# Mutational analysis of a nanobody against a DUF2288 domain-containing protein

The target is a DUF2288 domain-containing protein from Pseudomonadota, and the sequence used may represent one domain of it. Its binding site spans helices, strands and loops, and combines hydrophobic side chains with several arginines.

Target sequence: MQDEFKSLRDKLHAEFAQVDWKEIERFFSRGMLINVSKELDLLAVAEAMANDDRKSVQFWIDSGGVARMTDDIALDFARRQPALWAVVVAPWILVQERIIH

Starting nanobody: QVQLVESGGGSVQAGGSLRLSCAASGTTLSDAWVGWFRQAPGKEREGVAALNDGLGKTYYADSVKGRFTVSLDNAKNTVYLQMNSLKPEDTALYYCAALIDPSDSLNVWSAFDYWGQGTQVTVSA

A model of the two together, with the target as the first chain:
Amino acid sequence: MQDEFKSLRDKLHAEFAQVDWKEIERFFSRGMLINVSKELDLLAVAEAMANDDRKSVQFWIDSGGVARMTDDIALDFARRQPALWAVVVAPWILVQERIIH
Amino acid sequence: QVQLVESGGGSVQAGGSLRLSCAASGTTLSDAWVGWFRQAPGKEREGVAALNDGLGKTYYADSVKGRFTVSLDNAKNTVYLQMNSLKPEDTALYYCAALIDPSDSLNVWSAFDYWGQGTQVTVSA
């Protein structure tokens, strides 16, 4: 029995955008924001999720690199307003703070 | 409680049009994923269209792209599927579905939470 969202992912195109926290804040309360660790390649994570690569995604979840955004991170983003990358992989919005050196 | 009620199904000849409606109660759809799925006899259920109005995102199956349009009327809390240029292969039971509470299942790929009872669409040659 297939996950119903999987049948729609074949039509998804990853769309990366730099966003302000205010643009995505309302989706935090709906549980849709996924934090992606700064050490991970956001494109690789998005592609794996879009292609239903459950093994890779589970590995990142288990290691803490991909996780539902916590209250602490959301508050930090609201206060600091850092540069954020976002990409929609339905039903999720993957969010990563951009490190600028 | 969250309920989804479909309407607008029926019989139509090929080339015709139908508009399906899905009225939601117990929740709002404006920032939720809401979609239309269909199941023909002897086939697996497939996604037809999905919308998250708050994100401004819509998605369509290749087989319906250009013919079907999904939209949301926030005031009526109702999602629509406009089906034009219908073909016999569009014959199926059509379901509305919504994903409202994804809160516990990141490490499990969640299905949509809530489903309507379905409305039949039959397209004759």
């Amino acid at each position: 029995m297939q996950d119903e969202f999987k049948s729609l992912r074949d039509k998804l195109h990853a769309e990366f955008a730099q966003v302000d926290w205010k643009e995505i804040e309302r989706f935090f309360s709906r549980g849709m924001l996924i934090n992606v660790s700064k050490e991970l390649d956001l494109l690789a994570v998005a592609e794996a999720m879009a292609n239903d690569d459950r093994k890779s995604v589970q590995f990142w979840i288990d290691s803490g690199g991909v996780a539902r955004m916590t209250d602490d991170i959301a508050l930090d983003f609201a206060r600091r307003q850092p540069a954020l990358w976002a990409v929609v992989v339905a039903p999720w919005i993957l969010v990563q703070e951009r490190i600028i050196h | 409680q969250v309920q989804l009620v479909e309407s607008g199904g029926g019989s139509v000849q090929a080339g015709g049009s139908l508009r399906l409606s899905c009225a939601a109660s117990g929740t709002t759809l404006s920032d939720a994923w809401v979609g239309w799925f269909r199941q023909a006899p002897g086939k697996e259920r497939e996604g037809v269209a999905a919308l998250n109005d708050g994100l401004g995102k819509t998605y369509y199956a290749d087989s319906v792209k250009g013919r079907f349009t999904v939209s949301l009327d926030n005031a009526k809390n109702t999602v629509y599927l406009q089906m034009n240029s219908l073909k016999p292969e569009d014959t199926a039971l059509y379901y509305c579905a919504a994903l409202i509470d994804p809160s516990d299942s990141l490490n499990v790929w969640s299905a949509f939470d809530y489903w309507g009872q379905g409305t039949q669409v039959t397209v004759s040659a």

All structures here are predictions, and every change in binding is estimated from them by computation rather than measured. Residues are numbered sequentially along each chain, not by an antibody scheme.

In the starting complex, binder W33 in CDR1 lies against target F5, A90 and P91, while binder L55 in CDR2 meets target F27, V88 and I93. Binder D31, T28 and S103 make polar contacts with target R26, R30 and R68, respectively. Each design is built from and compared with the reference, the best design up to that point, beginning with this nanobody.

## Design 1: D101R

D101R in CDR3 is predicted to be helpful. The aspartate has no stable partner, whereas the arginine hydrogen-bonds to the backbone of target S29 and rests against target R30. Binder W33 and P102 also gain contact with target M32. These gains apparently outweigh the nearby positive charge of target R68, and the design becomes the reference.

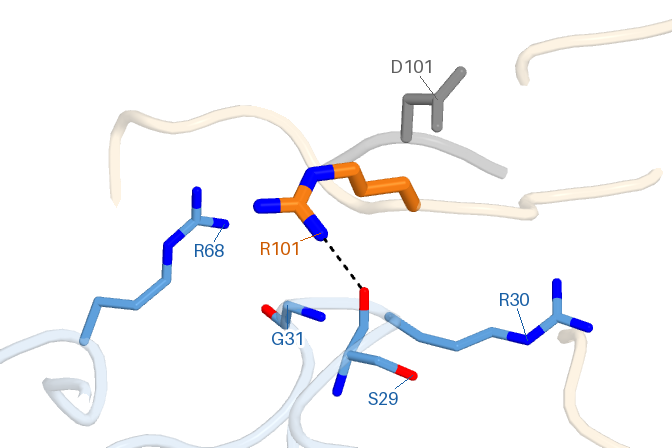
D101R, with the old side chain in gray, the new one in orange, and target S29, R30, G31 and R68 in blue. Each close-up shows one of several predicted models, with close polar atoms joined by dashes; only those that persist from model to model count as bonds in the text.

## Design 2: P102V and F112L

Together, P102V and F112L are predicted to be very harmful. In the reference, binder P102 sits against target M32, P91 and W92, and binder F112 against target E4 and F5. The variant cannot be placed reliably on the target. Losing either proline's rigidity or the aromatic surface could be responsible.

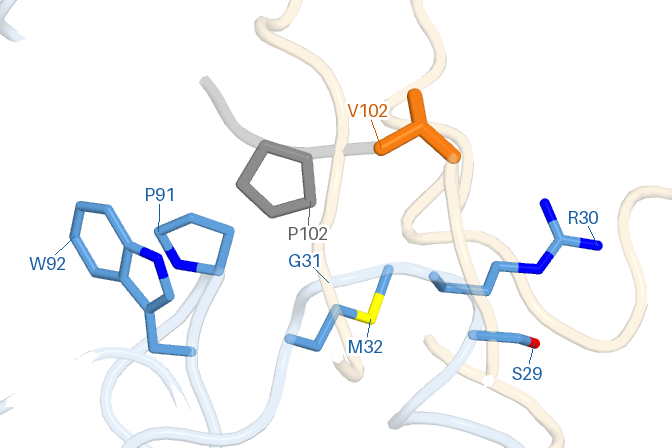
P102V, overlaid on the reference pose near target M32, P91 and W92.

## Design 3: G54D, Y59F, L99G and S103A

The combination of G54D, Y59F, L99G and S103A is predicted to be severely harmful, and yields no trustworthy complex. Binder G54 and S103 originally bond through their backbones to target R26 and R68, while binder Y59 touches target L8 and L12, and binder L99 touches target F5 and P91. Altered loop geometry and lost packing are both plausible causes.

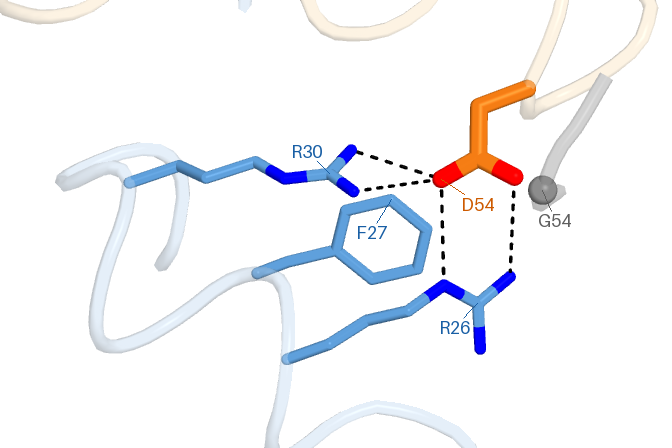
G54D beside target R26, F27 and R30.

## Design 4: N52Y and N107K

Pairing N52Y in CDR2 with N107K in CDR3 is predicted to be very harmful. Binder N52 only grazes target F27 and M32, while binder N107 hydrogen-bonds to target Q58 and the backbone of target R54. Tyrosine might crowd its surroundings, or the arginine might repel lysine, but there is no dependable structure to inspect.

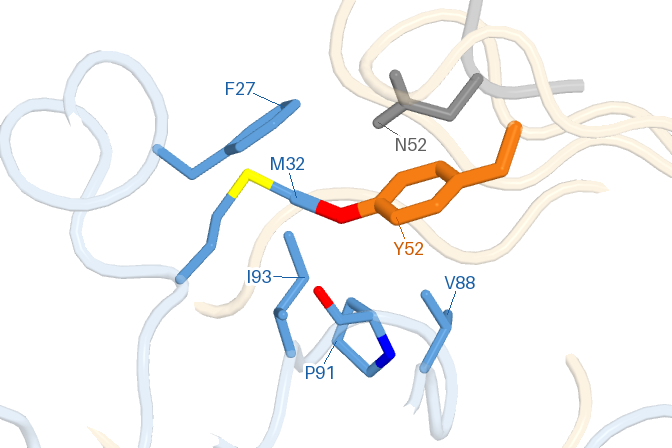
N52Y among target F27, M32, V88, P91 and I93.

## Design 5: N52H

On its own, N52H is predicted to be strongly harmful, leaving the binding mode unresolved. Since the asparagine makes so little contact with target F27 and M32, the likelier problem is that this position accommodates a rigid ring poorly, which would also fit the tyrosine result.

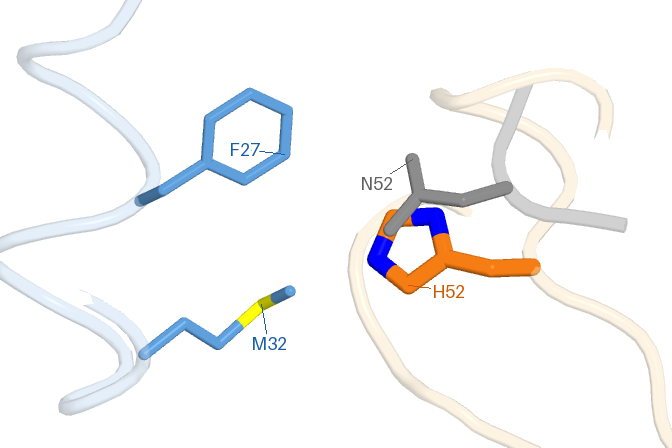
N52H next to target F27 and M32.

## Design 6: W33Y, R101S, P102N and D104E

W33Y, R101S, P102N and D104E are jointly predicted to be very harmful, and no credible pose emerges. The mutations put several interactions at risk: the packing of binder W33 and P102 around target M32 and P91, the bond from binder R101 to target S29, and the salt bridge from binder D104 to target R68. Their effects cannot be separated.

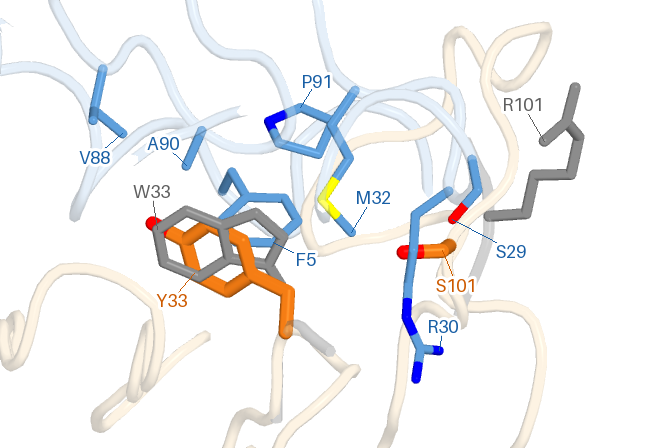
W33Y and R101S, overlaid on the reference pose near target S29, R30, M32 and P91.

## Design 7: I100L and N107W

The CDR3 pair I100L and N107W is predicted to be helpful. Where isoleucine scarcely reaches the target, binder L100 forms a backbone hydrogen bond to target R30. Binder W107 gives up the bond to the target R54 backbone, keeps one to target Q58, and spreads over target R54, V57, Q58 and I61. Either mutation may supply the gain, and both enter the reference.

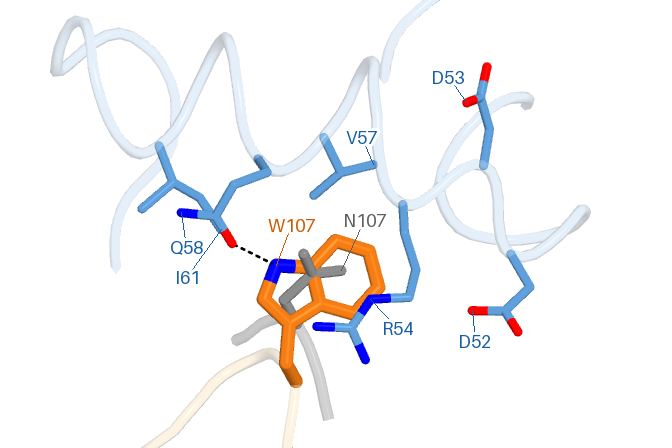
N107W with target R54, V57, Q58 and I61.

## Design 8: L55F and L100S

L55F with L100S is predicted to be highly harmful, with no reliable placement of the nanobody. Binder L55 fits against target F27, V88 and I93, where phenylalanine may be too bulky. Serine could in principle keep the backbone bond from binder position 100 to target R30, but may support the loop less well.

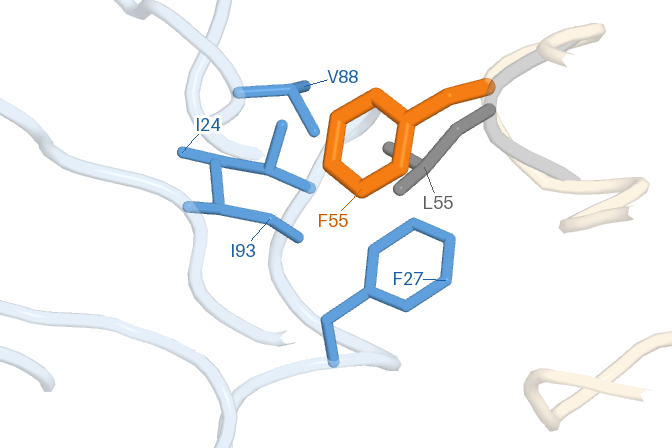
L55F, overlaid on the reference pose beside target I24, F27, V88 and I93.

## Design 9: W33M and L100D

Introducing W33M and L100D is predicted to be very harmful, and the complex becomes uncertain. Methionine lacks the broad ring of binder W33 and cannot reproduce its hydrogen bond to the target P91 backbone. Aspartate replaces the leucine whose backbone engages target R30. Either change could explain the loss.

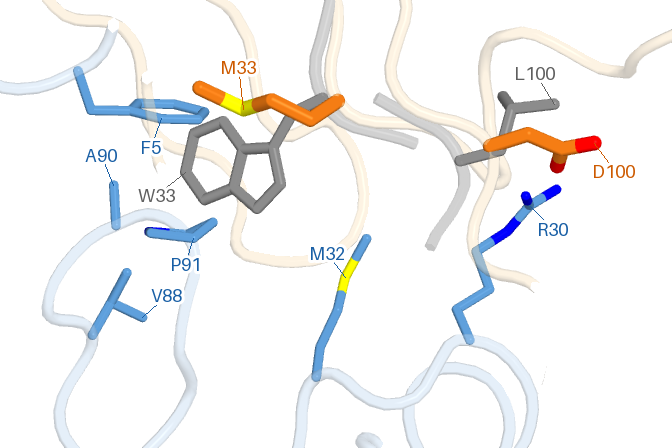
W33M and L100D, overlaid on the reference pose near target R30, M32, V88 and P91.

## Design 10: R101P, S103R, S105D and A111H

The CDR3 mutations R101P, S103R, S105D and A111H are predicted to be severely harmful. Binder S105 and A111 make only marginal contact, but binder R101 and S103 bond to target S29 and R68. Proline may distort the loop, and a new arginine may be repelled by target R68, though no convincing pose is available to check this.

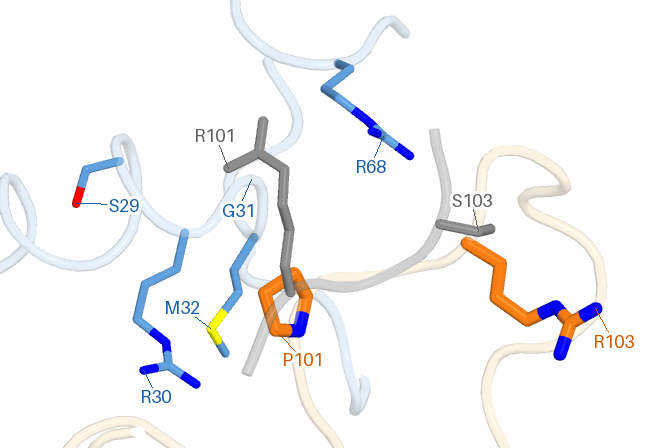
R101P and S103R with target S29, R30 and R68.

## Design 11: A32Y

A32Y in CDR1 is predicted to be very harmful. Tyrosine presses against target R30, which alanine hardly touches, but the backbone bonds from binder T28 and L100 to that arginine disappear, as does the bond from binder R101 to target S29. The ring appears to gain its contact at the expense of a polar network.

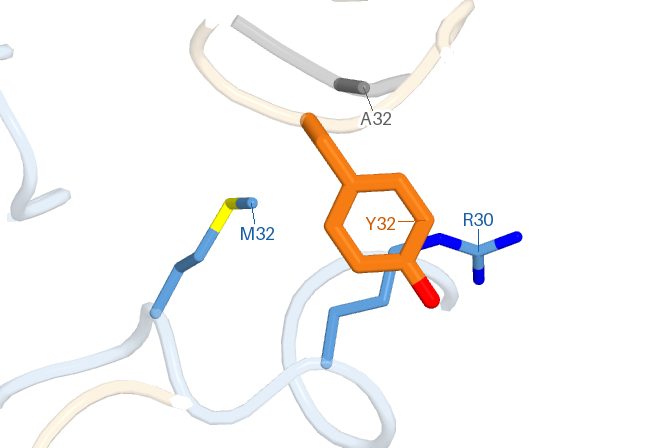
A32Y beside target R30 and M32.

## Design 12: L55E

The single mutation L55E is predicted to be strongly harmful, and gives no well-defined complex. Leucine's partners, target F27, V88 and I93, are all nonpolar. A carboxylate among them would probably shed water without finding a compensating charge or hydrogen bond.

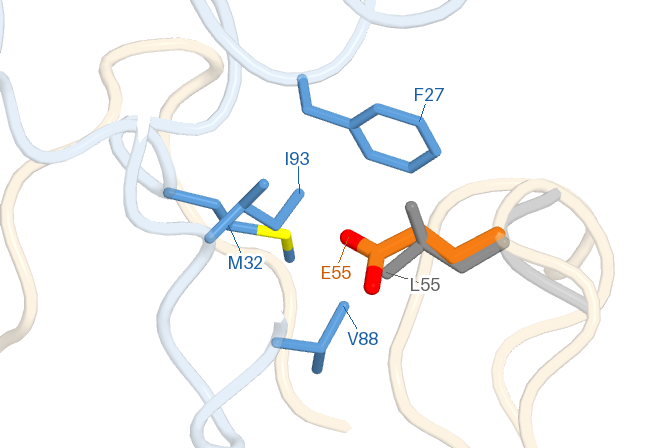
L55E, overlaid on the reference pose among target F27, M32, V88 and I93.

## Design 13: L106W

L106W in CDR3 is predicted to be harmless but brings no advantage, so the reference stays. Both side chains touch target I34, I61 and R68, and tryptophan trades target W92 for V66 and A67. The exchange seems roughly even, suggesting that this position has room to spare.

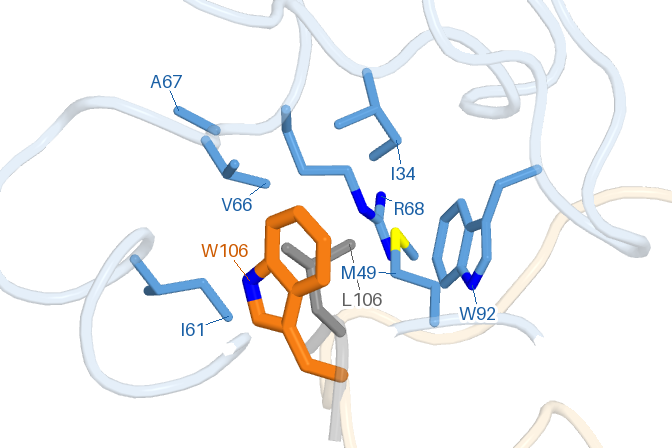
L106W with target I34, I61, V66, A67, R68 and W92.

## Design 14: K57I and V108L

K57I and V108L together are predicted to be helpful, and both are carried forward. Isoleucine keeps lysine's contact with target V88 without the charge, while binder position 108 moves from target M1 to target A90 and P91. Better hydrophobic matching is a reasonable explanation, but the whole pose also shifts. Binder D31 loses target R30, and binder W33 loses target F5 and V88.

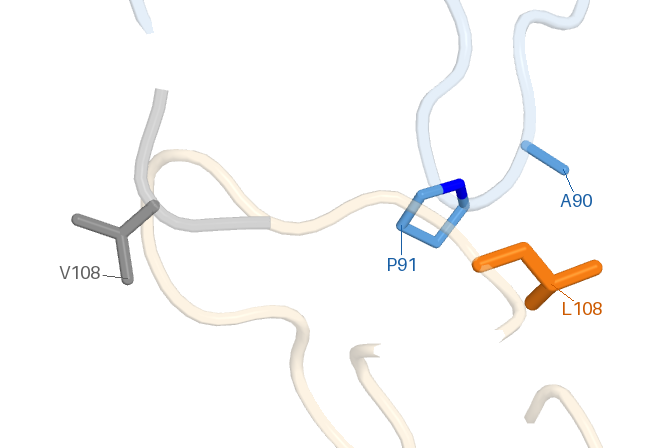
V108L near target A90 and P91, with the previous binder overlaid on the new pose.

## Design 15: S30E, N52L, D104G and W107N

As a group, S30E, N52L, D104G and W107N are predicted to be helpful, and they define the new reference. Binder L52 now packs against target F27 and M32, suggesting that a flexible aliphatic side chain fits where rings may not. Binder E30 retains serine's backbone bond to target R30. Binder G104 forfeits the salt bridge to target R68, and W107N removes a tryptophan that only skims target A90 and P91 in the shifted pose.

Elsewhere, binder L106 gains target M49 and binder L55 loses target I93. The new leucine is an attractive explanation, but its contribution is not isolated.

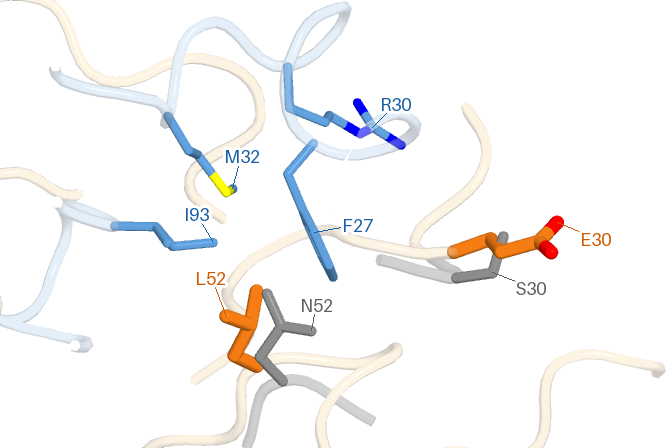
N52L and S30E with target F27, R30, M32 and I93.

## Design 16: L100V and S105N

Combining L100V with S105N is predicted to be harmful. Valine preserves the backbone bond to target R30, but asparagine loses the one between binder S105 and target W92. The pose shifts, separating binder L52 from target M32 and breaking the salt bridge from binder D31 to target R26. New polar contacts with target R26 and R30 apparently do not compensate.

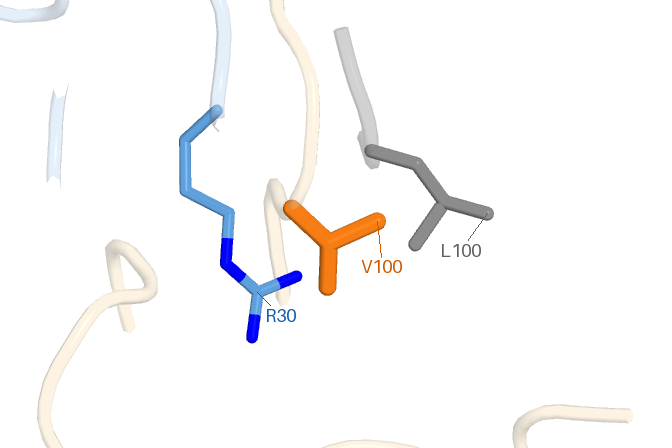
L100V beside target R30.

## Design 17: W33V

W33V alone is predicted to be very harmful, leaving no reliable pose. The tryptophan covers target M32, V88, A90 and P91 and bonds to the backbone of that proline. Valine has neither the reach nor a side-chain donor, which supports reading binder W33 as an anchor.

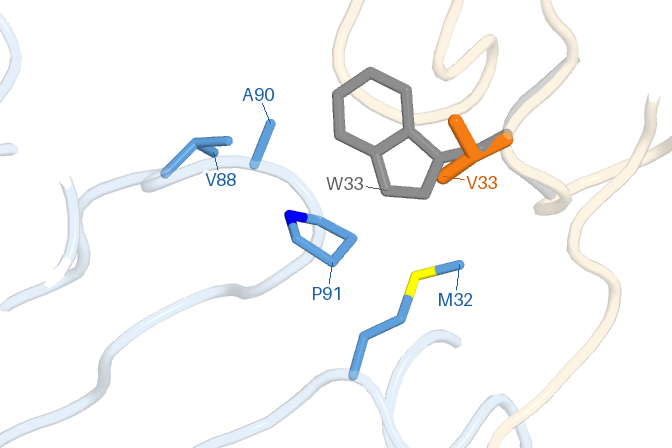
W33V, overlaid on the reference pose near target M32, V88, A90 and P91.

## Design 18: L55D and S105V

L55D and S105V are predicted to be severely harmful in combination, and the nanobody's placement is unresolved. Aspartate puts a charge where leucine meets target F27, echoing L55E. Valine may additionally disturb the backbone bond from binder position 105 to target W92.

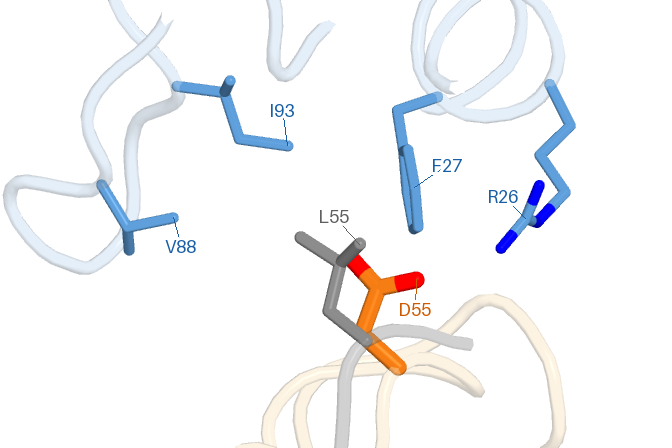
L55D, overlaid on the reference pose beside target R26, F27, V88 and I93.

## Design 19: L99I

L99I in CDR3 is predicted to be harmless, with essentially no net effect, and is not retained. Isoleucine makes less contact with target P91 than leucine does, while binder A111 gains contact with the same proline, perhaps offsetting the loss.

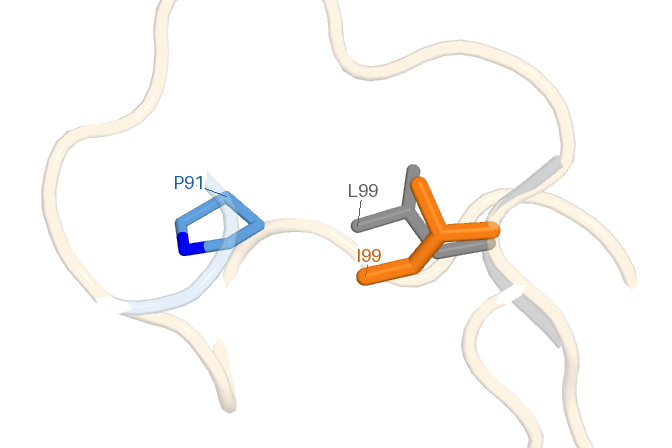
L99I next to target P91.

## The final design and the target's preferences

Design 15 is the best overall and is predicted to bind far better than the starting nanobody. It carries S30E, N52L, K57I, I100L, D101R, D104G and V108L, with position 107 restored to asparagine. Its interface is modelled with confidence.

Final sequence: QVQLVESGGGSVQAGGSLRLSCAASGTTLEDAWVGWFRQAPGKEREGVAALLDGLGITYYADSVKGRFTVSLDNAKNTVYLQMNSLKPEDTALYYCAALLRPSGSLNLWSAFDYWGQGTQVTVSA

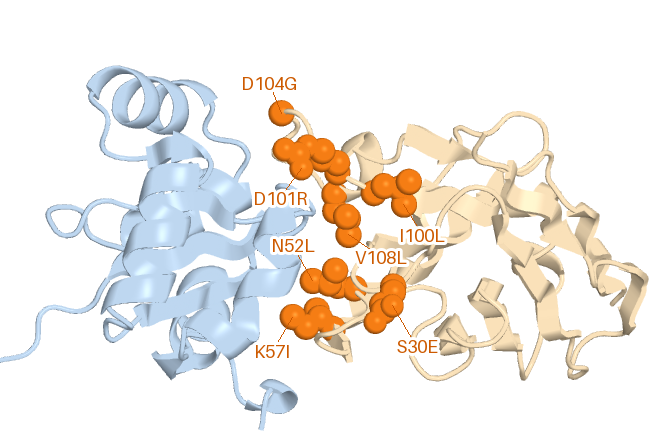
The final complex, with the target in pale blue, the binder in pale orange, and side chains that differ from the start as orange spheres.

The predictions favor a binder that covers the hydrophobic surface formed by target F27, M32, V88, A90, P91 and W92. Single mutations give the clearest support to tryptophan at binder position 33 and leucine at 55. Binder L52, I57, P102 and L108 extend this nonpolar cover, although their evidence comes from combined mutations. Binder position 99 tolerates isoleucine, and 106 tolerates tryptophan in the earlier pose.

Around this surface, the favored design engages the target's arginines largely through its own backbone. Binder T28, E30 and L100 bond to target R30, binder G54 to target R26, and binder P102 and S103 to target R68. Binder D31 adds a salt bridge to target R26, and arginine is preferred to aspartate at binder position 101, where it reaches the target S29 backbone.

On the binder, the predictions argue against shrinking W33, placing an acid at 55, introducing a ring at 52, or crowding position 32 with a bulky residue. They favor added packing where it leaves the hydrogen bonds around target S29 and R30 intact.